Designing a minibinder against a pentatricopeptide repeat protein

A phenylalanine on a helix, with small alanines and aliphatic side chains nearby, was the landmark of this site on a pentatricopeptide repeat-containing protein from flowering plants (Mesangiospermae). The binder was a helical minibinder of 66 residues.

Target sequence: MDRSGINADVAVYNALISAFCKVNKFQNVYRVISEMKSKGVTPNARTCNIILNSLIGCEETDEAFRVFRSMISICEPDTDTYTMMIKMFCERGELKMALKVWKFMKRKQFVPSMHTMSVLVNGLCHKADVSKACEIMEEMIEKGIRPPRETFGKLRQLLMKEGRKDVLEFLQEKMNLLVKEPWCD

Starting binder: SPEERLRRMTYKMVDIVLDLISDPEEIREQHRELARTLKEEGGGAFDPAAFERIFWEAYRELKAQR

A model of the two together, with the target as the first chain:
């Protein structure tokens, strides 16, 4: 939608970047970013997310991480940026890296969304890291965020399989104390 | 106006494209990809014919200045 002209230059650059991404001409993407900076136009979170989403979609995940690292000091990542990176590392089976991104996100004082936390819990459950999944689930509940039913269900099944009804009851009791619809679905 | 805004954006786009690309065939390809991207983002509000006319008008004008 029309902006008062304040962000017109960023929107123009983002359109060019998106067009180059669609034809996988990433060298031109990086040249456009260089041009942005030389003209005093700061890339924004959307700029970063366009590039990362395209690279991840092309399975260029090593390059996506390099771009993430290089752009983190130039533009402020948003929640979608961190969620994308966490999901990427979970799908690669690299839970250590997913947790590092999670920790960095929290150190930057971003408030993780239900979606971000659910992505991480789902990834931990997929790899049967029950201890860490419970830790993140407990944090979600303590922040007043009701876990999605599917995400909690996955963790419940793993806890039952491991004979940890005590942990399941603990989490259930914490969840019962939640204010109804604190962060509506 | 909507046409004035499109003209302003398109001139900026062509100015940037000419800074990055010298090959006329690559510029034609980029015009096609930009039109597709803008159509996807703007939907029915995007006027492809106006964009094409303004794009090549800007190309001729800005290239002549270079």
């Amino acid at each position: 939608m029309d902006r008062s002209g304040i962000n017109a230059d960023v929107a123009v650059y983002n359109a060019l970047i998106s067009a180059f991404c669609k034809v996988n001409k990433f060298q031109n993407v990086y040249r456009v970013i260089s041009e942005m900076k030389s003209k005093g136009v700061t890339p924004n979170a959307r700029t970063c997310n366009i590039i990362l989403n395209s690279l991840i979609g092309c399975e260029e995940t090593d390059e996506a991480f390099r771009v993430f690292r290089s752009m983190i000091s130039i533009c402020e990542p948003d929640t979608d940026t961190y969620t994308m990176m966490i999901k990427m590392f979970c799908e690669r089976g690299e839970l250590k890296m997913a947790l590092k991104v999670w920790k960095f996100m929290k150190r930057k004082q971003f408030v993780p969304s239900m979606h971000t936390m659910s992505v991480l819990v789902n990834g931990l459950c997929h790899k049967a890291d029950v201890s860490k999944a419970c830790e993140i689930m407990e944090e979600m509940i303590e922040k007043g965020i009701r876990p999605p039913r599917e995400t909690f269900g996955k963790l419940r099944q793993l806890l039952m399989k491991e004979g940890r009804k005590d942990v399941l009851e603990f989490l259930q009791e914490k969840m019962n104390l939640l204010v109804k619809e604190p962060w509506c679905d | 106006s909507p046409e004035e805004r499109l003209r302003r954006m398109t001139y900026k786009m062509v100015d940037i494209v000419l800074d990055l690309i010298s090959d006329p065939e690559e510029i034609r390809e980029q015009h096609r990809e930009l039109a597709r991207t803008l159509k996807e983002e703007g939907g029915g509000a995007f006027d492809p014919a106006a964009f094409e006319r303004i794009f090549w008008e800007a190309y001729r004008e800005l290239k002549a200045q270079r």

All structures here were computer models, and every effect on binding was predicted from them rather than measured. Each candidate was built on the best design so far, called the reference, and compared with it. Replaced residues were always the binder's.

The first candidate was p.Met9Ala/p.Glu33Trp. Met9, on the binder's first helix, had rested on target Val12, and Glu33, on the second, on target Val23. This binder outperformed the starting design in predicted binding and became the reference. Ala9 only grazed Val12, while Trp33 lay against target Ala19 and Lys22, and binder Glu40 lost its salt bridge to that lysine. The added nonpolar surface may have helped, but neither replacement was tested alone.

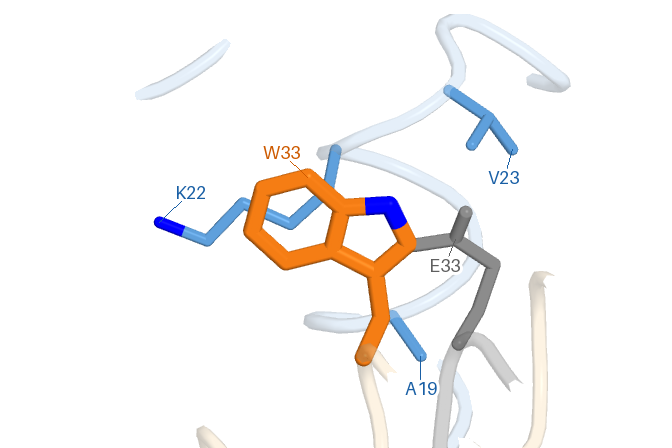
The site of p.Glu33Trp with target Ala19, Lys22 and Val23, showing the old side chain in gray, the new one in orange and target residues in blue. Here and below, any dashes link polar atoms that lie close in one sampled model; some don't hold up in repeat predictions, and the text doesn't count them.

In p.Leu34Ile, the original leucine on the second helix had touched target Ala15, Leu16 and Ala19. The variant was predicted to be a worse binder than the reference and was dropped. Ile34 no longer reached Ala19, and binder Lys12 lost target Val12, although binder Leu38 picked up Ala15. Isoleucine is as hydrophobic as leucine but branches nearer the backbone, so shape probably mattered.

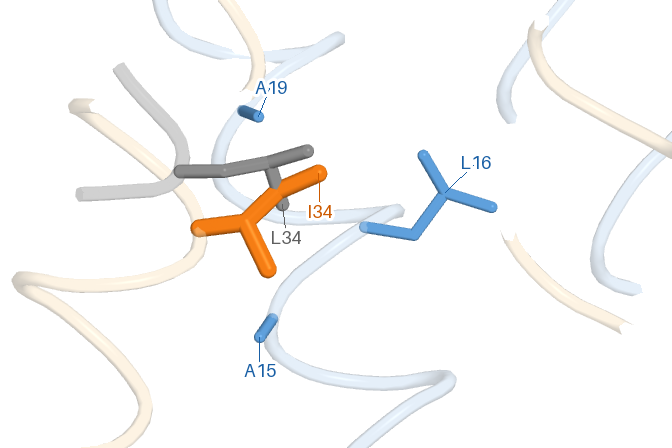
The site of p.Leu34Ile with target Ala15, Leu16 and Ala19.

The replacement p.Arg5Lys changed a first-helix residue with no lasting target contact. Computed binding was essentially unaltered, and Arg5 stayed. Lysine kept the positive charge and likewise found no steady partner.

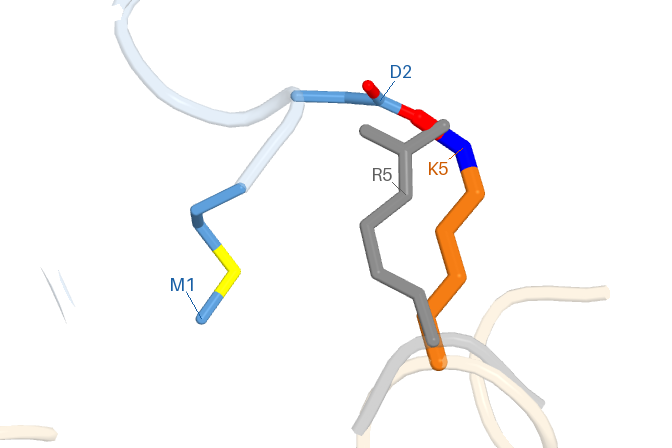
The site of p.Arg5Lys with target Met1 and Asp2.

Consider p.Leu20Lys, where the first-helix leucine had leaned on target Phe20, Asn28 and Arg31. It greatly worsened predicted binding and was discarded. No reliable bound arrangement emerged, so new contacts could not be read. Putting a positive charge against an aromatic ring and beside an arginine was a plausible cause.

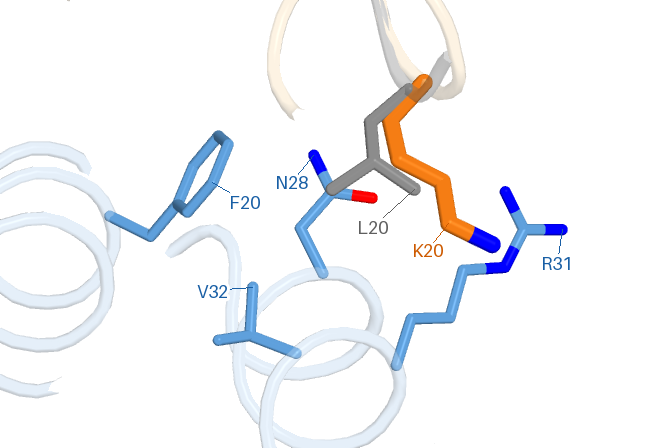
The p.Leu20Lys variant laid onto the earlier design's pose, with target Phe20, Asn28, Arg31 and Val32.

Next, p.Leu34Phe replaced the leucine seated on target Ala15, Leu16 and Ala19. With it, the binder ranked far below the reference in predicted binding, and the leucine was retained. The complex could not be modelled with confidence. Alanines let a neighboring helix approach closely, which may have left too little room for a rigid ring.

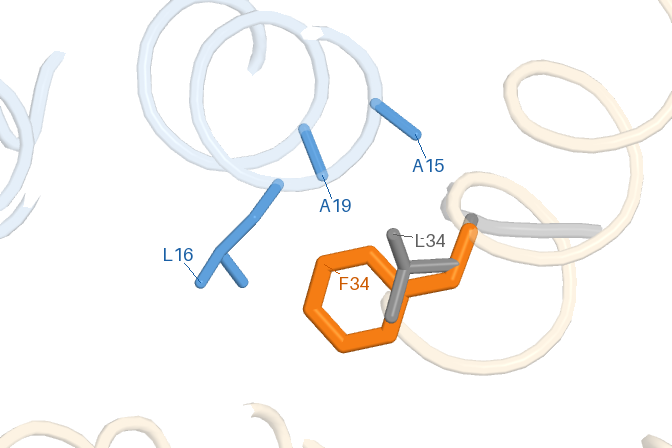
The site of p.Leu34Phe with target Ala15, Leu16 and Ala19.

In p.Gln30Ile, the second-helix glutamine had lain over target Ala19 and Phe20. Modelled association was favored over the reference, and the replacement was carried forward. Ile30 kept both neighbors and added target Val23, though binder Ile16 lost touch with target Glu35. A hydrocarbon side chain probably suited this nonpolar patch better than an amide, which is costly to bury without hydrogen bonds.

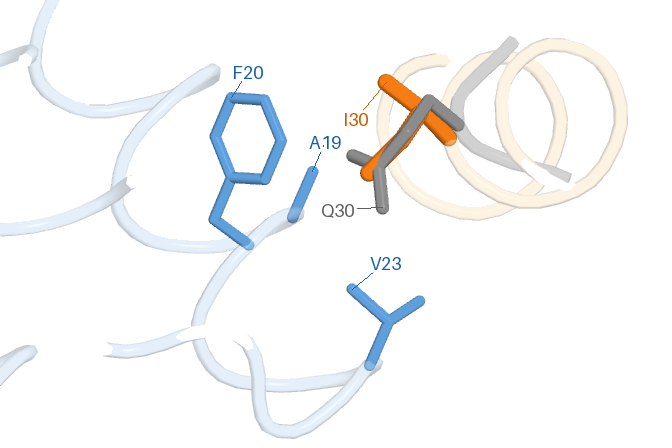
The site of p.Gln30Ile with target Ala19, Phe20 and Val23.

The candidate p.Pro2Ala/p.Thr37Tyr changed a proline with no steady target contact and a second-helix threonine that touched target Ala15. It surpassed the reference in predicted binding, and both replacements were kept. Ala2 still had no regular partner, whereas Tyr37 spread across target Asn14, Ala15, Ser18 and Ile50. A large ring with a polar tip seemed well suited to that mixed surface, although its effect was not separated from that of Ala2.

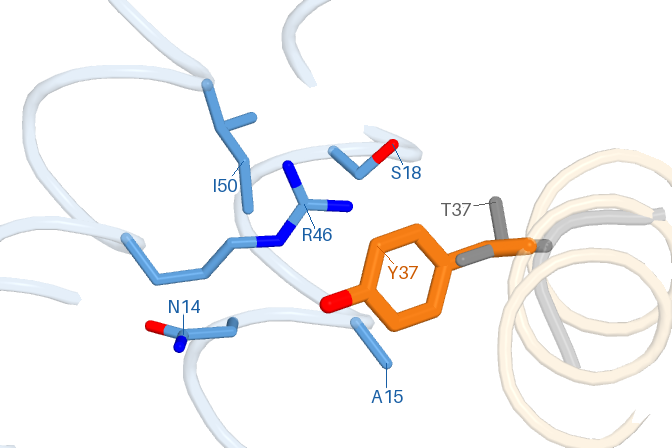
The site of p.Thr37Tyr with target Asn14, Ala15, Ser18, Arg46 and Ile50.

In p.Leu34Tyr/p.Glu41Lys, the leucine had covered target Ala15, Leu16 and Ala19, and the second-helix glutamate had formed a salt bridge with target Arg46. The variant was computed to be a much poorer binder and was set aside. It gave no trustworthy pose. Crowding at position 34, repulsion between Lys41 and Arg46, or both could have been responsible.

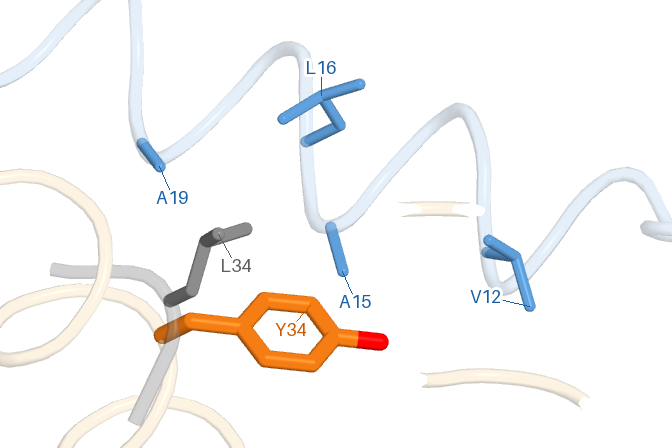
The site of p.Leu34Tyr with target Val12, Ala15, Leu16 and Ala19.

The replacement p.Lys12Arg altered a first-helix lysine that paired with target Asp9 and brushed target Val12. The calculation gave about the same binding, so the lysine remained. Arg12 preserved the salt bridge but not the Val12 contact, suggesting that either positive side chain could serve.

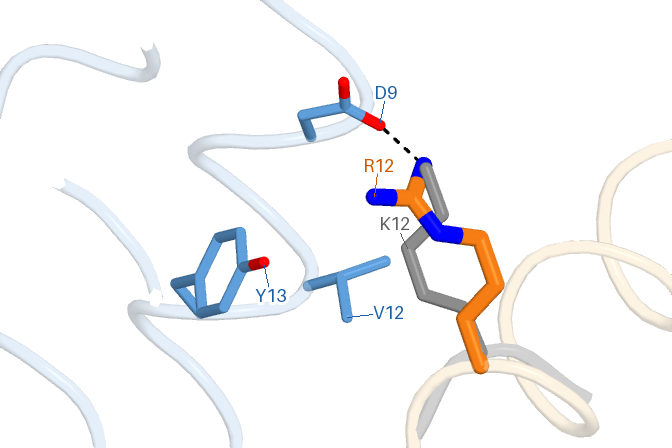
The site of p.Lys12Arg with target Asp9, Val12 and Tyr13.

Take p.Glu29Leu/p.Leu34Asn, both on the second helix, where Glu29 had touched target Val23 and Leu34 had met target Ala15, Leu16 and Ala19. The pair sharply weakened predicted binding and was not adopted. No dependable complex was obtained. Burying a polar asparagine in that nonpolar patch was a likely cost, though Leu29 could have contributed.

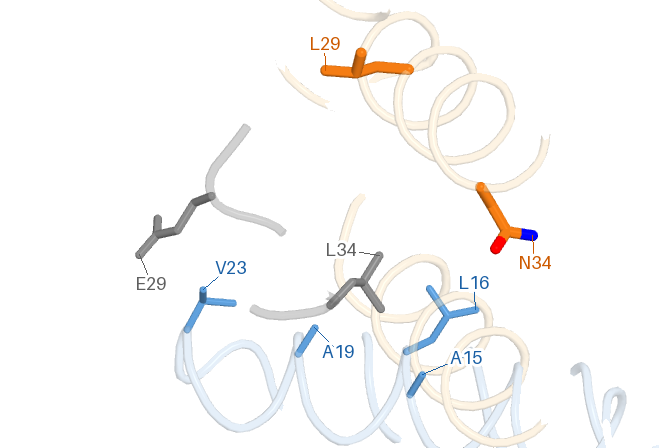
The p.Glu29Leu/p.Leu34Asn variant laid onto the earlier design's pose, with target Ala15, Leu16, Ala19 and Val23.

In p.Ile21Tyr/p.Ile30Val, Ile21 in the binder's loop had rested on target Phe20, and Ile30 on target Ala19, Phe20 and Val23. The candidate placed far below the reference as a predicted binder and was rejected. Tyr21 touched Phe20 and target Arg31 and hydrogen-bonded to target Asn28, while Val30 kept only Phe20. The whole binder shifted. Its Trp33 gained target Val23 and its Glu40 paired with target Lys22, but its Met13, Glu26 and Glu29 lost target Leu16, Lys25 and Val23, respectively. The new contacts apparently did not make up for the disturbed fit, whichever replacement caused it.

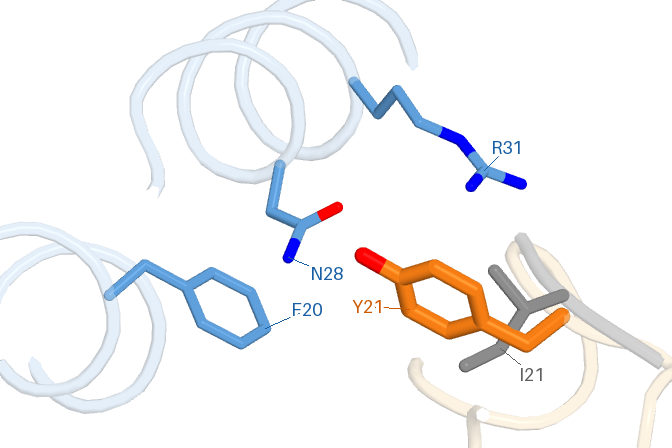
The site of p.Ile21Tyr with target Phe20, Asn28 and Arg31, the old binder laid onto the new pose.

The pair p.Glu26Tyr/p.Leu34Tyr replaced a second-helix glutamate salt-bridged to target Lys25 and the leucine facing target Ala15, Leu16 and Ala19. Predicted association was strongly disfavored, and the reference stood. The binder's placement was too uncertain to interpret. The result fitted the idea that position 34 lacked room for a ring, but removing the Glu26 charge may also have hurt.

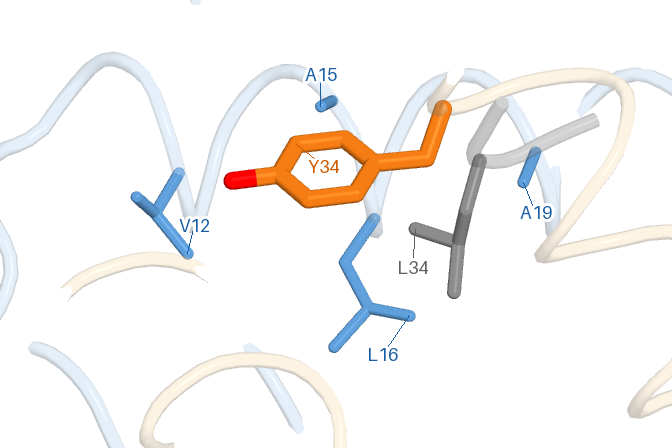
The site of p.Leu34Tyr with target Val12, Ala15, Leu16 and Ala19.

In p.Trp33Leu, the tryptophan had lain against target Ala19 and Lys22. This binder roughly matched the reference in predicted binding, and Trp33 was left in place. Leu33 touched the same residues, although binder Glu29 and Ile30 lost target Val23. A smaller hydrophobic group therefore seemed sufficient, and those Val23 contacts looked dispensable.

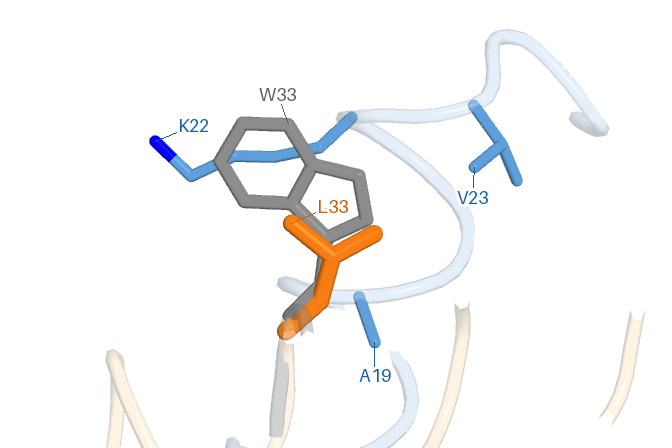
The site of p.Trp33Leu with target Ala19, Lys22 and Val23.

The candidate p.Arg5Ala/p.Val17Thr changed two first-helix residues, an arginine without a stable partner and a valine that only skimmed target Leu16. It was predicted to bind about as well as the reference and was not kept. Ala5 had no steady contact and Thr17 remained marginal, so probably neither position carried much of the interface.

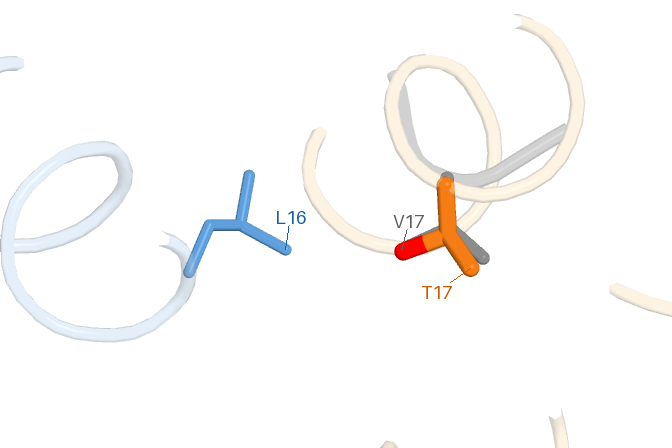
The site of p.Val17Thr with target Leu16.

The replacement p.Glu41Asp shortened the side chain paired with target Arg46. Computed binding hardly changed, and the glutamate stayed. Asp41 held the salt bridge, and binder Tyr37 gained a hydrogen bond to Arg46 with no clear benefit. Side-chain length appeared flexible here as long as the charge was kept.

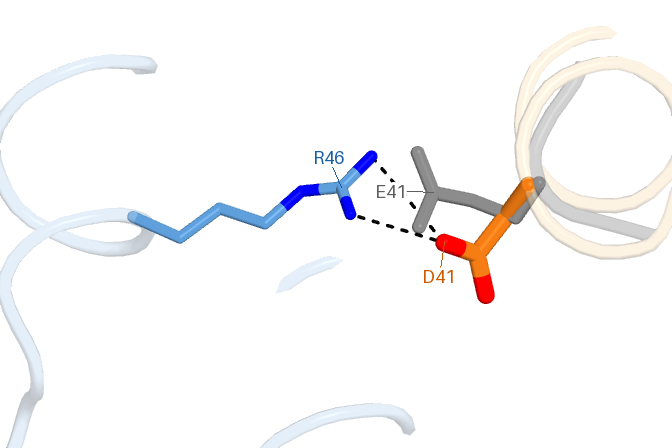
The site of p.Glu41Asp with target Arg46.

Consider p.Arg5Met/p.Ile30Ala, where Arg5 had no consistent contact and Ile30 had spanned target Ala19, Phe20 and Val23. It worsened predicted binding and was abandoned. Met5 found no steady partner, and Ala30 scarcely reached Ala19. Since position 5 had tolerated other replacements, lost coverage at position 30 was the likelier, though unproven, explanation.

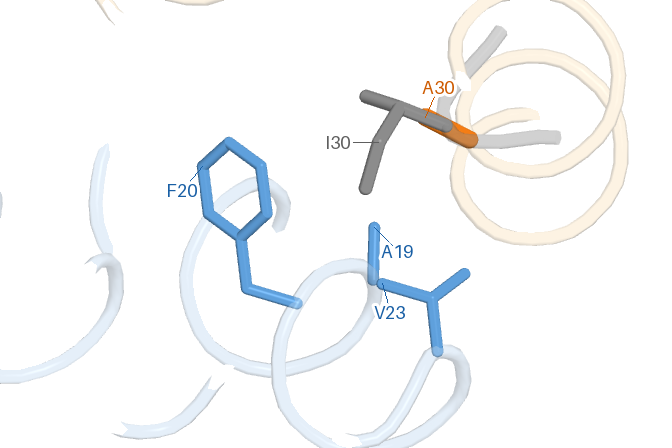
The site of p.Ile30Ala with target Ala19, Phe20 and Val23.

In p.Met13Ile/p.Asp19Glu, both on the first helix, Met13 had touched target Val12 and Leu16, and Asp19 had just grazed target Arg31. The candidate ranked alongside the reference in modelled binding and was not taken forward. Both new residues reproduced the old contacts, which probably explained the similar result.

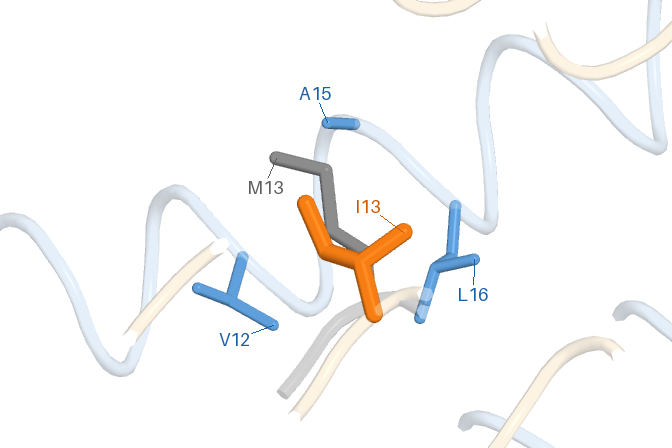
The site of p.Met13Ile with target Val12, Ala15 and Leu16.

The replacement p.Ile16Leu changed a first-helix residue lying on target Tyr13 and Leu16. Predicted association was on par with the reference, which was retained. The new leucine kept both contacts and added target Glu35. Unlike position 34, this spot seemed to accept either branching pattern.

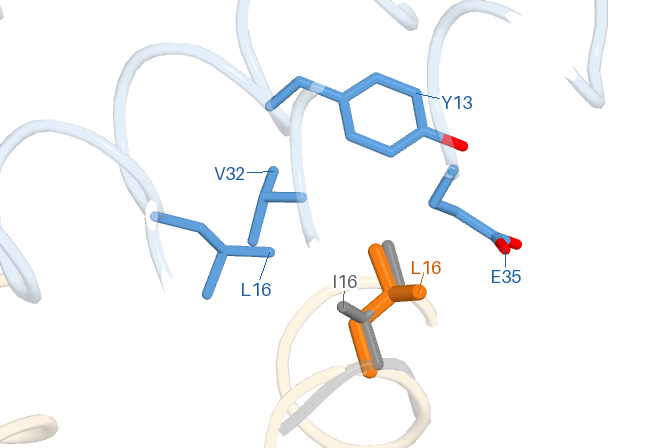
The site of p.Ile16Leu with target Tyr13, Leu16, Val32 and Glu35.

The best design overall was p.Pro2Ala/p.Met9Ala/p.Gln30Ile/p.Glu33Trp/p.Thr37Tyr. It had a confidently modelled interface and was predicted to bind far better than the start.

Final binder: SAEERLRRATYKMVDIVLDLISDPEEIREIHRWLARYLKEEGGGAFDPAAFERIFWEAYRELKAQR

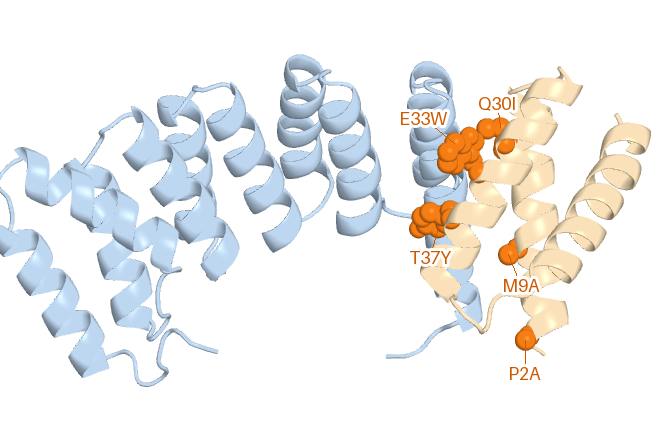
The whole final complex, with the target in pale blue, the binder in pale orange and side chains that differ from the start as orange spheres.

Overall, the predictions favored close nonpolar coverage of target Ala15, Leu16, Ala19 and Phe20. On the binder's second helix, that meant leucine at 34, isoleucine at 30, and tryptophan or leucine at 33. Tyrosine at 37 extended the interface toward target Ile50, though it was only tested together with Ala2. The first helix and loop completed the patch with methionine or isoleucine at 13, isoleucine or leucine at 16, leucine at 20 and isoleucine at 21.

Around that core, the favored design had complementary charges: lysine or arginine at 12 for target Asp9, glutamate at 26 for target Lys25, and glutamate or aspartate at 41 for target Arg46. The clearest things to avoid, by prediction, were lysine at 20 and phenylalanine or even isoleucine at 34. Tyrosine or asparagine at 34, smaller residues at 30, tyrosine at 21 or 26, leucine at 29 and lysine at 41 were disfavored only in combinations, so those warnings were less certain.